# Nanobody design against a GTF2I repeat domain protein

A surface made largely of small and aliphatic side chains poses a problem of selectivity: it offers plenty to bury, but few directional interactions to hold a binder in one orientation. This site, on general transcription factor II-I repeat domain-containing protein 1, spreads leucines, valines and isoleucines across helices, strands and loops, with charged and polar groups among them. Every structure and outcome described here was computed, and none was measured in an experiment.

Target sequence: GSSGSSGLREQVKELFNEKYGEALGLNRPVLVPYKLIRDSPDAVEVTGLPDDIPFRNPNTYDIHRLEKILKAREHVRMVIINQSGPSSG

Starting nanobody: QVQLQESGGGLVQAGGSLRLSCAASGRTIILLNVGWFRQAPGKEREFVAAVSRSGGSTYYADSVKGRFTISRDNAKNTVFLQMNSLKPEDTAVYYCAGAPVIPKYLSSENFDYWGKGTQVTVSS

The two are predicted to dock like this:
Amino acid sequence: GSSGSSGLREQVKELFNEKYGEALGLNRPVLVPYKLIRDSPDAVEVTGLPDDIPFRNPNTYDIHRLEKILKAREHVRMVIINQSGPSSG
Amino acid sequence: QVQLQESGGGLVQAGGSLRLSCAASGRTIILLNVGWFRQAPGKEREFVAAVSRSGGSTYYADSVKGRFTISRDNAKNTVFLQMNSLKPEDTAVYYCAGAPVIPKYLSSENFDYWGKGTQVTVSS
């Protein structure tokens, strides 16, 4: 059911926006670019999600996943990946 | 953290060309809308050009339209400013600036990350 999940979905979006802003070194939430991160997974790393939940746009999570993420909210982190680049290594 | 670094500045004769580069730490350029600003001695920093994160939108100050072209190469983690038909009035320190969301107004206070600048000098 979608009616019970809309508030939870917004809370997860807010959580992710807060963590993204922190990862960028800013003191404000920043809208997460889900498509960009999906298409370039070497740019941003997300940790602390429950083991069975991949990082995705919260619009794609069912209510049980939303609940699990919020229960784990204190562990969720986003980090900007500082790679030396692809190459010969 | 996100860090930006300009390169490509130098001395050039009027009518000449230079290409400036803005490189970001890691692969962070793909996360940013990028602008170029310039500041001549005794003047305020002014907007020059910007490109959206996707590259789908570009913006130019009237004083550089038709002469300057901004572009991005995400594979090289770099944004470029191609400056053609340079004039002595283009002499300035050029700064690369970044913001994770495209600002409503393309003024310096709306960009979060800044490089240290690169000098461009156009001699007559």
């Amino acid at each position: 059911g979608s009616s019970g999940s809309s508030g939870l979905r917004e809370q997860v979006k807010e959580l992710f926006n807060e963590k993204y802003g922190e990862a960028l070194g800013l003191n404000r939430p920043v809208l997460v670019p889900y498509k960009l991160i999906r298409d370039s997974p070497d740019a941003v790393e997300v940790t602390g999600l429950p083991d069975d939940i991949p990082f995705r746009n919260p619009n794609t999570y069912d209510i049980h996943r939303l609940e699990k993420i919020l229960k784990a909210r204190e562990h969720v982190r986003m980090v900007i990946i500082n790679q030396s680049g692809p190459s010969s290594g | 953290q996100v860090q930006l670094q300009e390169s490509g500045g130098g001395l050039v004769q009027a009518g000449g060309s230079l290409r400036l580069s803005c490189a970001a730490s890691g692969r962070t350029i793909i996360l940013l809308n990028v602008g170029w600003f310039r500041q001549a001695p005794g003047k305020e920093r002014e907007f020059v050009a910007a490109v959206s994160r996707s590259g789908g939108s570009t913006y130019y100050a009237d004083s550089v339209k038709g002469r300057f072209t901004i572009s991005r190469d995400n594979a090289k983690n770099t944004v470029f400013l191609q400056m053609n038909s340079l004039k002595p009035e283009d002499t300035a320190v050029y700064y690369c600036a970044g913001a994770p969301v495209i600002p409503k107004y393309l003024s310096s206070e709306n960009f979060d990350y800044w490089g240290k600048g690169t000098q461009v000098t156009v001699s007559s």

Residues are numbered sequentially along each chain, without an antibody numbering scheme.

In the starting model, the binder's CDR1 placed Arg27 in a salt bridge with target Asp42, Ile30 against target Ala43, and Leu31 against target Val44 and Ile80. Arg53 of CDR2 rested on target Leu36. From CDR3, Pro100 covered target Leu24, Leu26 and Val30, Asp112 paired with target Arg28, and Tyr113 hydrogen-bonded to the backbone of target Leu24.

All substitutions were made in the binder. Each variant was built from and compared with the reference, meaning the best design up to that point.

## 1. Thr28→Val

Thr28→Val, in CDR1, was predicted to be advantageous. Threonine had only grazed target Ile80 and Asn82, whereas valine settled against Ile80. The two side chains have nearly the same shape, so exchanging a hydroxyl for a methyl probably gave the target's isoleucine a better-matched nonpolar neighbour. This variant became the reference.

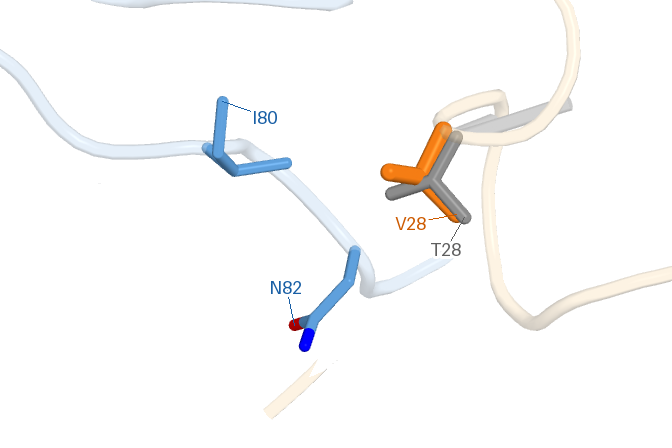
Thr28→Val beside target Ile80 and Asn82, with the old side chain in gray, the new one in orange and target residues in blue. In every panel, a dashed line is a polar contact in that particular model; a bond that most other predictions lack is treated as absent in the text.

## 2. Pro100→Ala

With Pro100→Ala in CDR3, computed binding went down sharply. The proline ring had nestled against target Leu24, Leu26 and Val30, and alanine scarcely reached them. The likely cost was poorer coverage of this hydrophobic cluster, perhaps along with the backbone rigidity that proline lends a loop. Pro100 was retained.

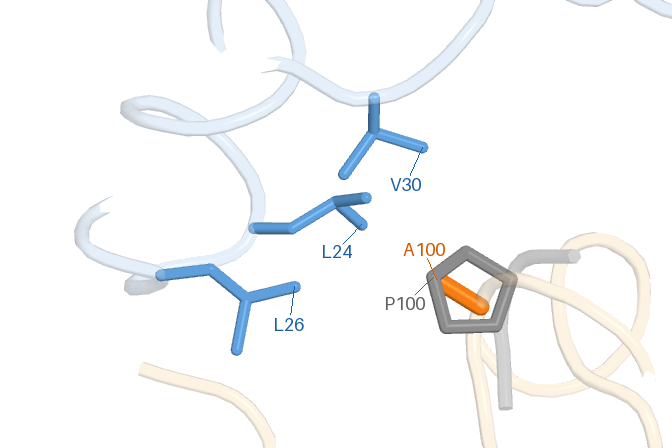
Pro100→Ala with target Leu24, Leu26 and Val30.

## 3. Leu106→Phe

Leu106→Phe was predicted to be tolerated, with no real gain or loss. Neither side chain at this CDR3 position kept in contact with the target, so the aromatic ring apparently had nothing new to engage. The reference was unchanged.

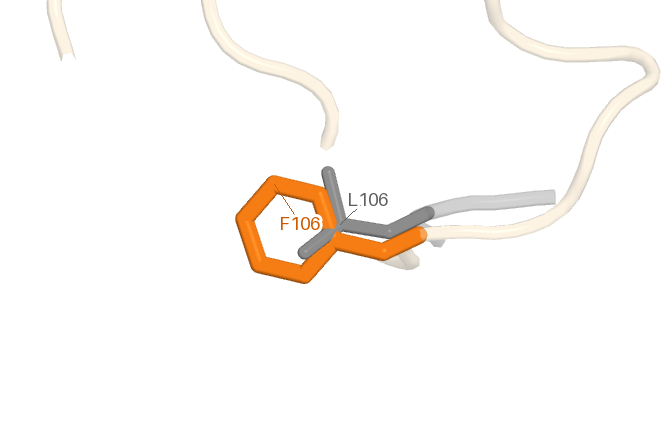
Leu106→Phe, with no target residue near enough to draw.

## 4. Tyr105→Glu

Tyr105→Glu left computed binding about level. Trading an aromatic ring for a carboxylate is a large chemical change, but this CDR3 residue had no lasting target contact in either form. The substitution was not kept.

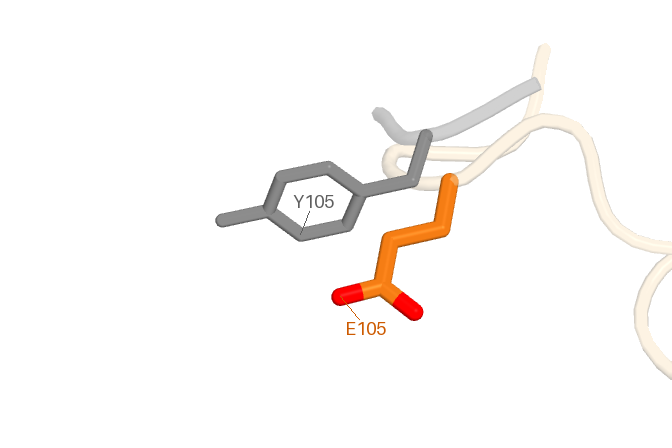
Tyr105→Glu, with no target residue in range to be shown.

## 5. Ser52→Asp

The Ser52→Asp variant was expected to be a stronger binder. Neither serine nor aspartate at this CDR2 position touched the target consistently, so the contacts did not explain the gain. An effect on loop shape or overall charge was possible but not demonstrated. Asp52 joined Val28 in the reference.

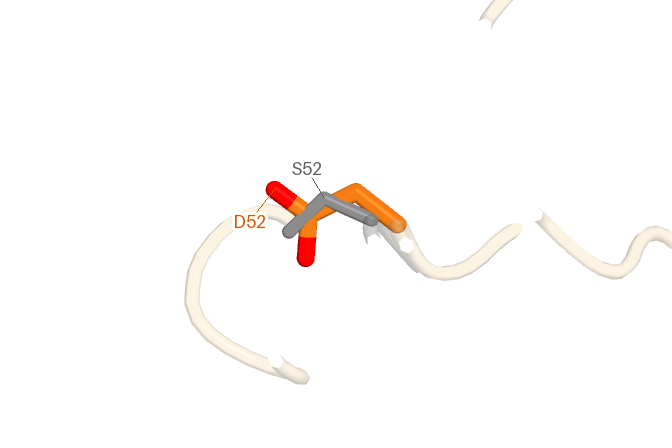
Ser52→Asp, with no target residue close enough to appear.

## 6. Gly26→Asn

Gly26→Asn, in CDR1, made little difference to computed binding. Glycine had formed a backbone hydrogen bond with target Asn82, while asparagine leaned on target Ile80 instead. New backbone hydrogen bonds linked binder Ser25 to target Gln83 and binder Arg27 to target Ile81, which Arg27 also lay against. The loop seemed to have swapped one arrangement for another of similar worth, and the reference kept Gly26.

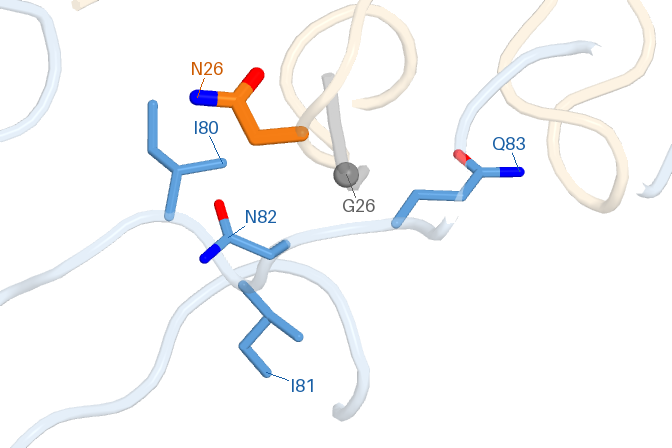
Gly26→Asn with target Ile80, Ile81, Asn82 and Gln83, the old binder superposed on the new pose.

## 7. Tyr113→Met

Tyr113→Met was predicted to be damaging. This CDR3 tyrosine had lain against target Leu26 and hydrogen-bonded to the backbone of target Leu24. Methionine gave up both interactions for a nonpolar contact with Leu24. Elsewhere, binder Arg53 gained contact with target Leu36, and binder Leu31 left target Ile80. A flexible chain was plausibly a poor replacement for a flat ring beside Leu26. Tyr113 stayed.

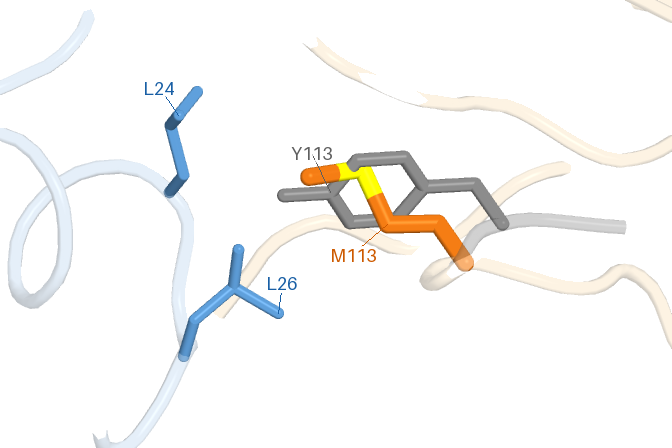
Tyr113→Met with target Leu24 and Leu26.

## 8. Arg27→His

Computed binding went down with Arg27→His. Arginine had reached from CDR1 to target Asp42, lying against it and forming a salt bridge. Histidine, shorter and mostly uncharged at neutral pH, only brushed target Asp42, Ala43 and Ile81. It probably suffered from surrendering an interaction without making a firm one in return, and it was not adopted.

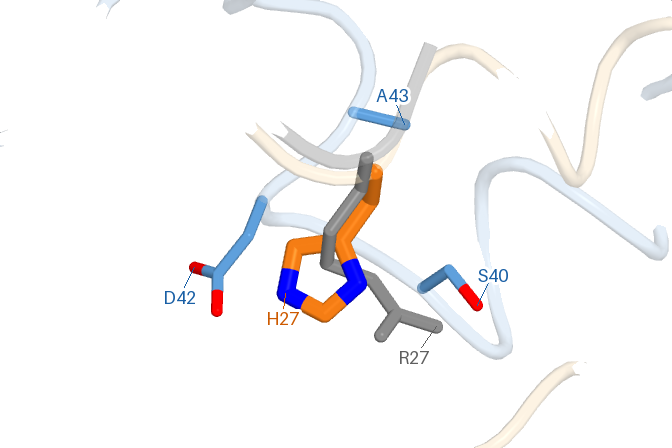
Arg27→His with target Ser40, Asp42 and Ala43.

## 9. Val101→Ser

Val101→Ser was predicted to be neutral. Both side chains merely skimmed target Val30, which suggested that this CDR3 position contributed little despite adjoining Pro100. Binder Leu31 lost its contact with target Ile80 at no evident cost. The reference stood.

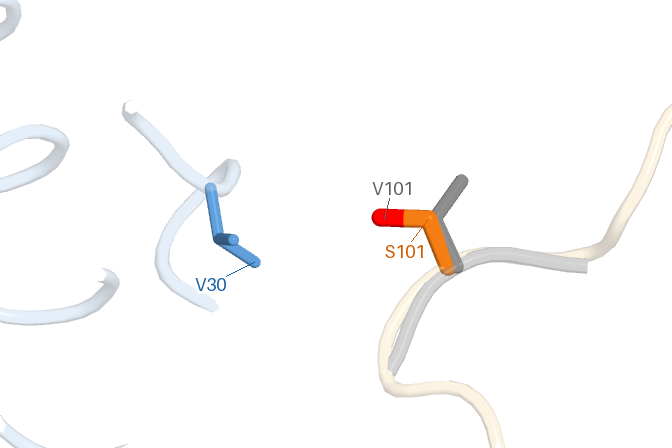
Val101→Ser with target Val30.

## 10. Arg53→Lys

The Arg53→Lys variant was expected to bind about as well as the reference. In the reference model, this CDR2 arginine made only glancing contact with target Pro33 and Leu36, whereas lysine rested on Leu36. Binder Arg27 gained a hydrogen bond to target Ser40, and binder Leu31 lost target Leu36 and Ile80. These changes may have offset one another. Arg53 was retained.

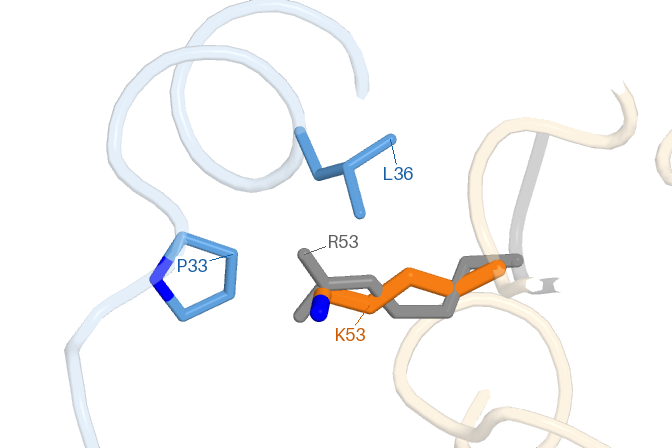
Arg53→Lys with target Pro33 and Leu36.

## 11. Gly26→His/Asp112→His

Gly26→His/Asp112→His was predicted to be severely damaging. Gly26 had supplied a backbone hydrogen bond to target Asn82, while Asp112 had touched target Leu26 and formed a salt bridge with target Arg28. The variant could not be placed reliably on the target, so there were no new contacts to interpret. Histidine cannot supply a negative charge for that bridge, but the loss could not be assigned to either substitution alone. Neither was kept.

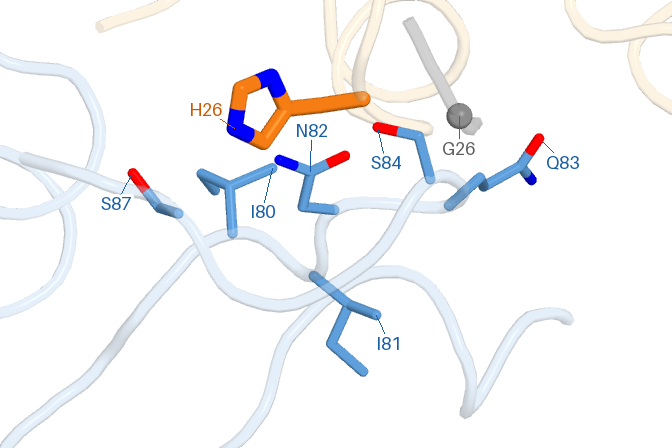
Gly26→His with target Ile80, Ile81, Asn82, Gln83, Ser84 and Ser87.

## 12. Arg27→Ile/Leu106→Phe

Computed binding went up with Arg27→Ile/Leu106→Phe. Position 27 abandoned its salt bridge with target Asp42, and the isoleucine lay against target Ile80 instead. Binder Val28 moved from Ile80 to target Ala43, binder Arg53 engaged target Leu36, and binder Leu31 lost target Leu36 and Val44.

Phe106 still had no stable target contact and had been neutral by itself on an earlier reference, making Ile27 the likelier source of the gain. Unlike histidine, isoleucine replaced the ion pair with a definite hydrophobic contact, which may be worth more where charges are screened by water. Both substitutions entered the reference.

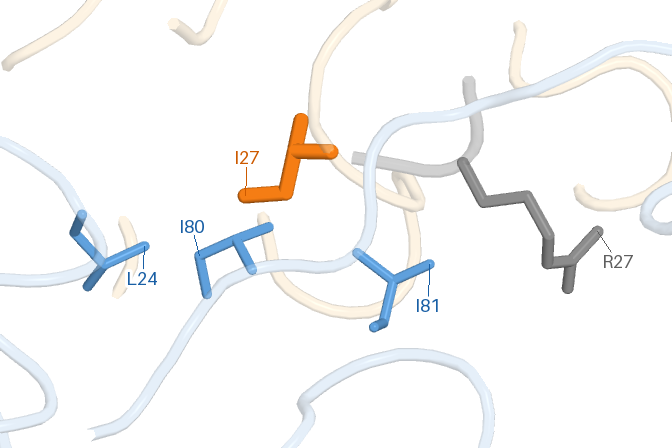
Arg27→Ile with target Leu24, Ile80 and Ile81, the old binder superposed on the new pose.

## 13. Asp112→Glu

The Asp112→Glu variant was expected to be a much weaker binder. Glutamate preserved both the contact with target Leu26 and the salt bridge to target Arg28, so the contacts did not account for the drop. The extra methylene may have strained the geometry of the pair or of CDR3. Negative charge alone was evidently insufficient, and Asp112 stayed.

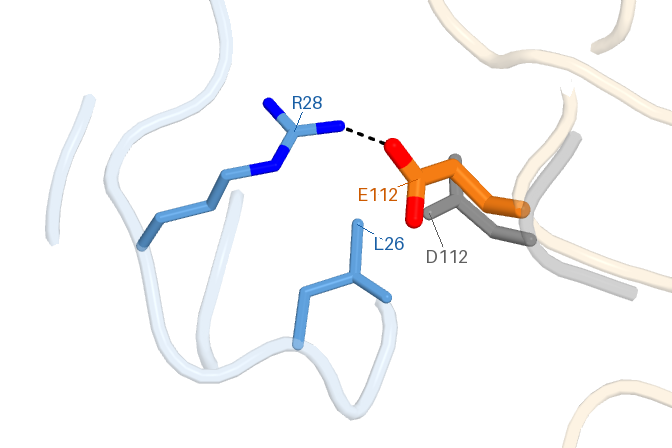
Asp112→Glu with target Leu26 and Arg28.

## 14. Arg53→Val/Asp112→Asn

Arg53→Val/Asp112→Asn brought computed binding down steeply. Valine kept the contact that arginine had made with target Leu36. Asparagine remained against target Leu26 but, being neutral, lost the salt bridge to target Arg28. That pointed toward position 112, although this variant alone could not separate the two substitutions. The reference did not change.

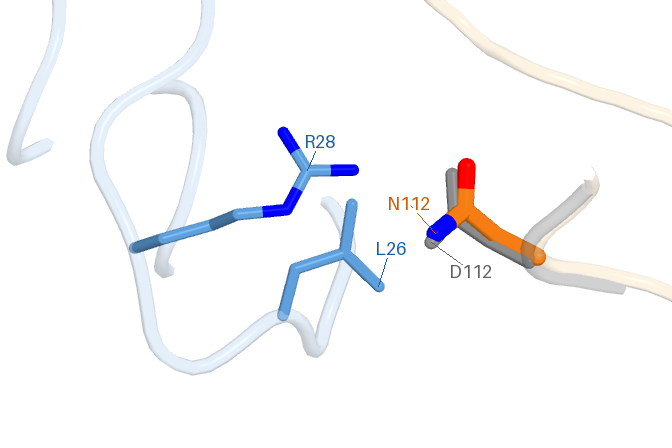
Asp112→Asn with target Leu26 and Arg28.

## 15. Arg53→Val

On its own, Arg53→Val was predicted to be tolerated, with binding essentially unchanged. Valine met target Leu36 as arginine had, suggesting that the leucine needed only some aliphatic carbon from this position. The result also implicated Asp112→Asn in the previous loss: asparagine has about the size of aspartate but lacks its charge. The reference kept Arg53.

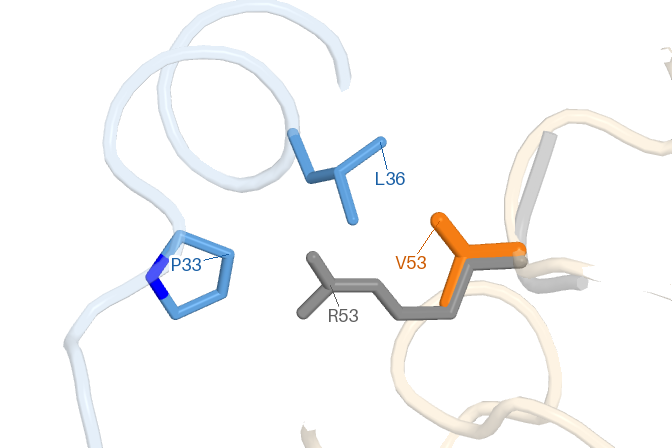
Arg53→Val with target Pro33 and Leu36.

## 16. Ile27→Arg/Pro100→Ala

Ile27→Arg/Pro100→Ala was predicted to be strongly damaging. The pose shifted, and position 27 left target Ile80. The restored arginine formed a salt bridge with target Asp42, hydrogen-bonded to target Ser40 and lay against Asp42 and Ala43. Binder Val28 returned from target Ala43 to Ile80, and binder Leu31 regained target Val44.

In CDR3, Ala100 held target Val30 but lost Leu24 and Leu26. Pro100→Ala had already caused a large predicted loss by itself, so it probably contributed much of this one, though the reversal at position 27 may have added to it. Both substitutions were discarded.

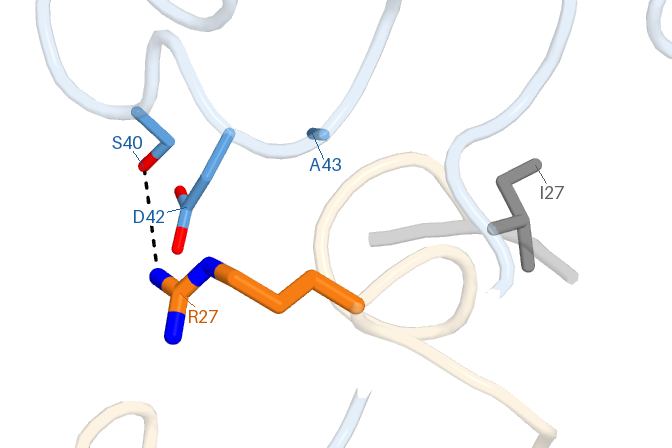
Ile27→Arg with target Ser40, Asp42 and Ala43, the old binder superposed on the new pose.

## 17. Val28→Ile/Tyr113→Phe

Computed binding held steady with Val28→Ile/Tyr113→Phe. Ile28 kept target Ala43 and also reached target Gln83. Phe113 stayed against target Leu26 but, lacking a hydroxyl, lost the hydrogen bond to the backbone of target Leu24. Together with the methionine result, this suggested that the ring mattered more than the hydrogen bond, although a gain at position 28 could have masked a loss. The reference was retained.

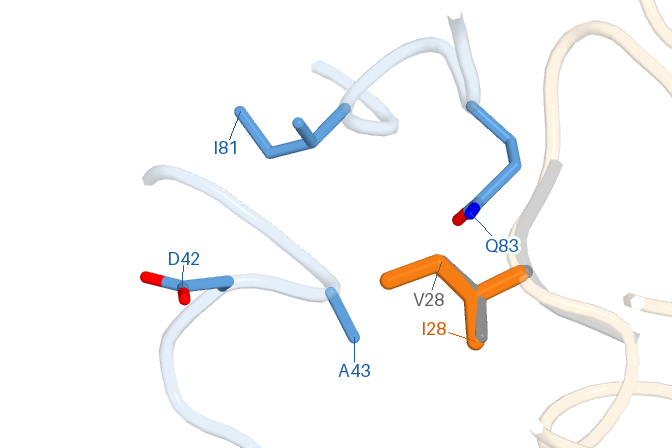
Val28→Ile with target Asp42, Ala43, Ile81 and Gln83.

## 18. Asp112→Glu/Tyr113→Ser

The Asp112→Glu/Tyr113→Ser variant was expected to be a far weaker binder. The original residues had together engaged target Leu24, Leu26 and Arg28, and the variant yielded no trustworthy binding geometry. Glu112 had been very costly by itself. Removing the neighbouring ring may have compounded the damage, but serine's share was not isolated. Neither substitution was carried forward.

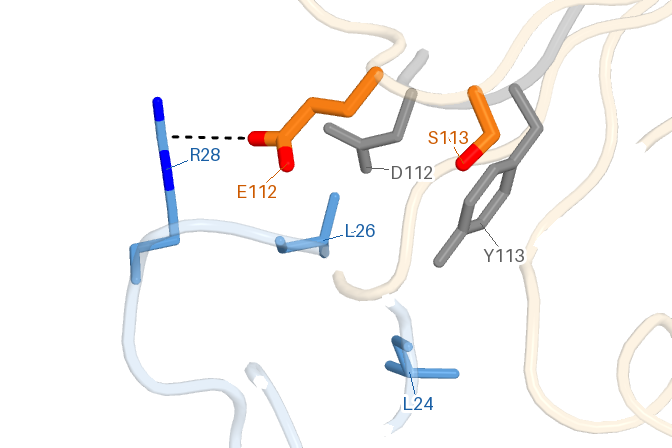
Asp112→Glu/Tyr113→Ser with target Leu24, Leu26 and Arg28.

## The final design

The best design was variant 12, which differed from the start by Arg27→Ile/Thr28→Val/Ser52→Asp/Leu106→Phe. It was expected to be a much stronger binder than the starting nanobody, and its interface was modelled with confidence.

Final nanobody: QVQLQESGGGLVQAGGSLRLSCAASGIVIILLNVGWFRQAPGKEREFVAAVDRSGGSTYYADSVKGRFTISRDNAKNTVFLQMNSLKPEDTAVYYCAGAPVIPKYFSSENFDYWGKGTQVTVSS

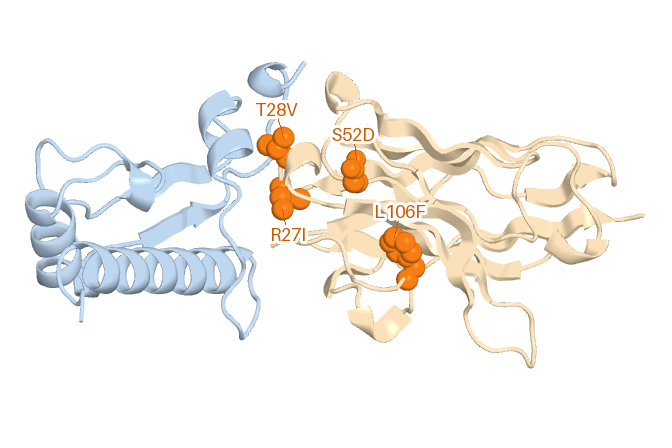
The final complex, with the target in pale blue, the binder in pale orange and the side chains that differ from the start as orange spheres.

## What this target wants from a binder

The predictions favored a closely fitted CDR3. Proline at binder position 100 covered target Leu24, Leu26 and Val30. Aspartate at 112 paired with target Arg28, apparently needing both its charge and its short reach. An aromatic ring at 113 lay against target Leu26, with the tyrosine hydroxyl seemingly less important.

In CDR1, they favored branched hydrophobic side chains: Ile27 against target Ile80, and valine or perhaps isoleucine at 28 against target Ala43. Binder Leu31 also ended on Ala43 but was never varied. In CDR2, position 53 met target Leu36 with arginine, lysine or valine to similar effect, and Asp52 was preferred for reasons the contacts did not reveal. Binder positions 101, 105 and 106 were indifferent to the substitutions tried.

The models argued against shrinking Pro100 to alanine, lengthening or neutralizing Asp112, removing the ring at 113, and placing histidine at 27, where it made no firm contact.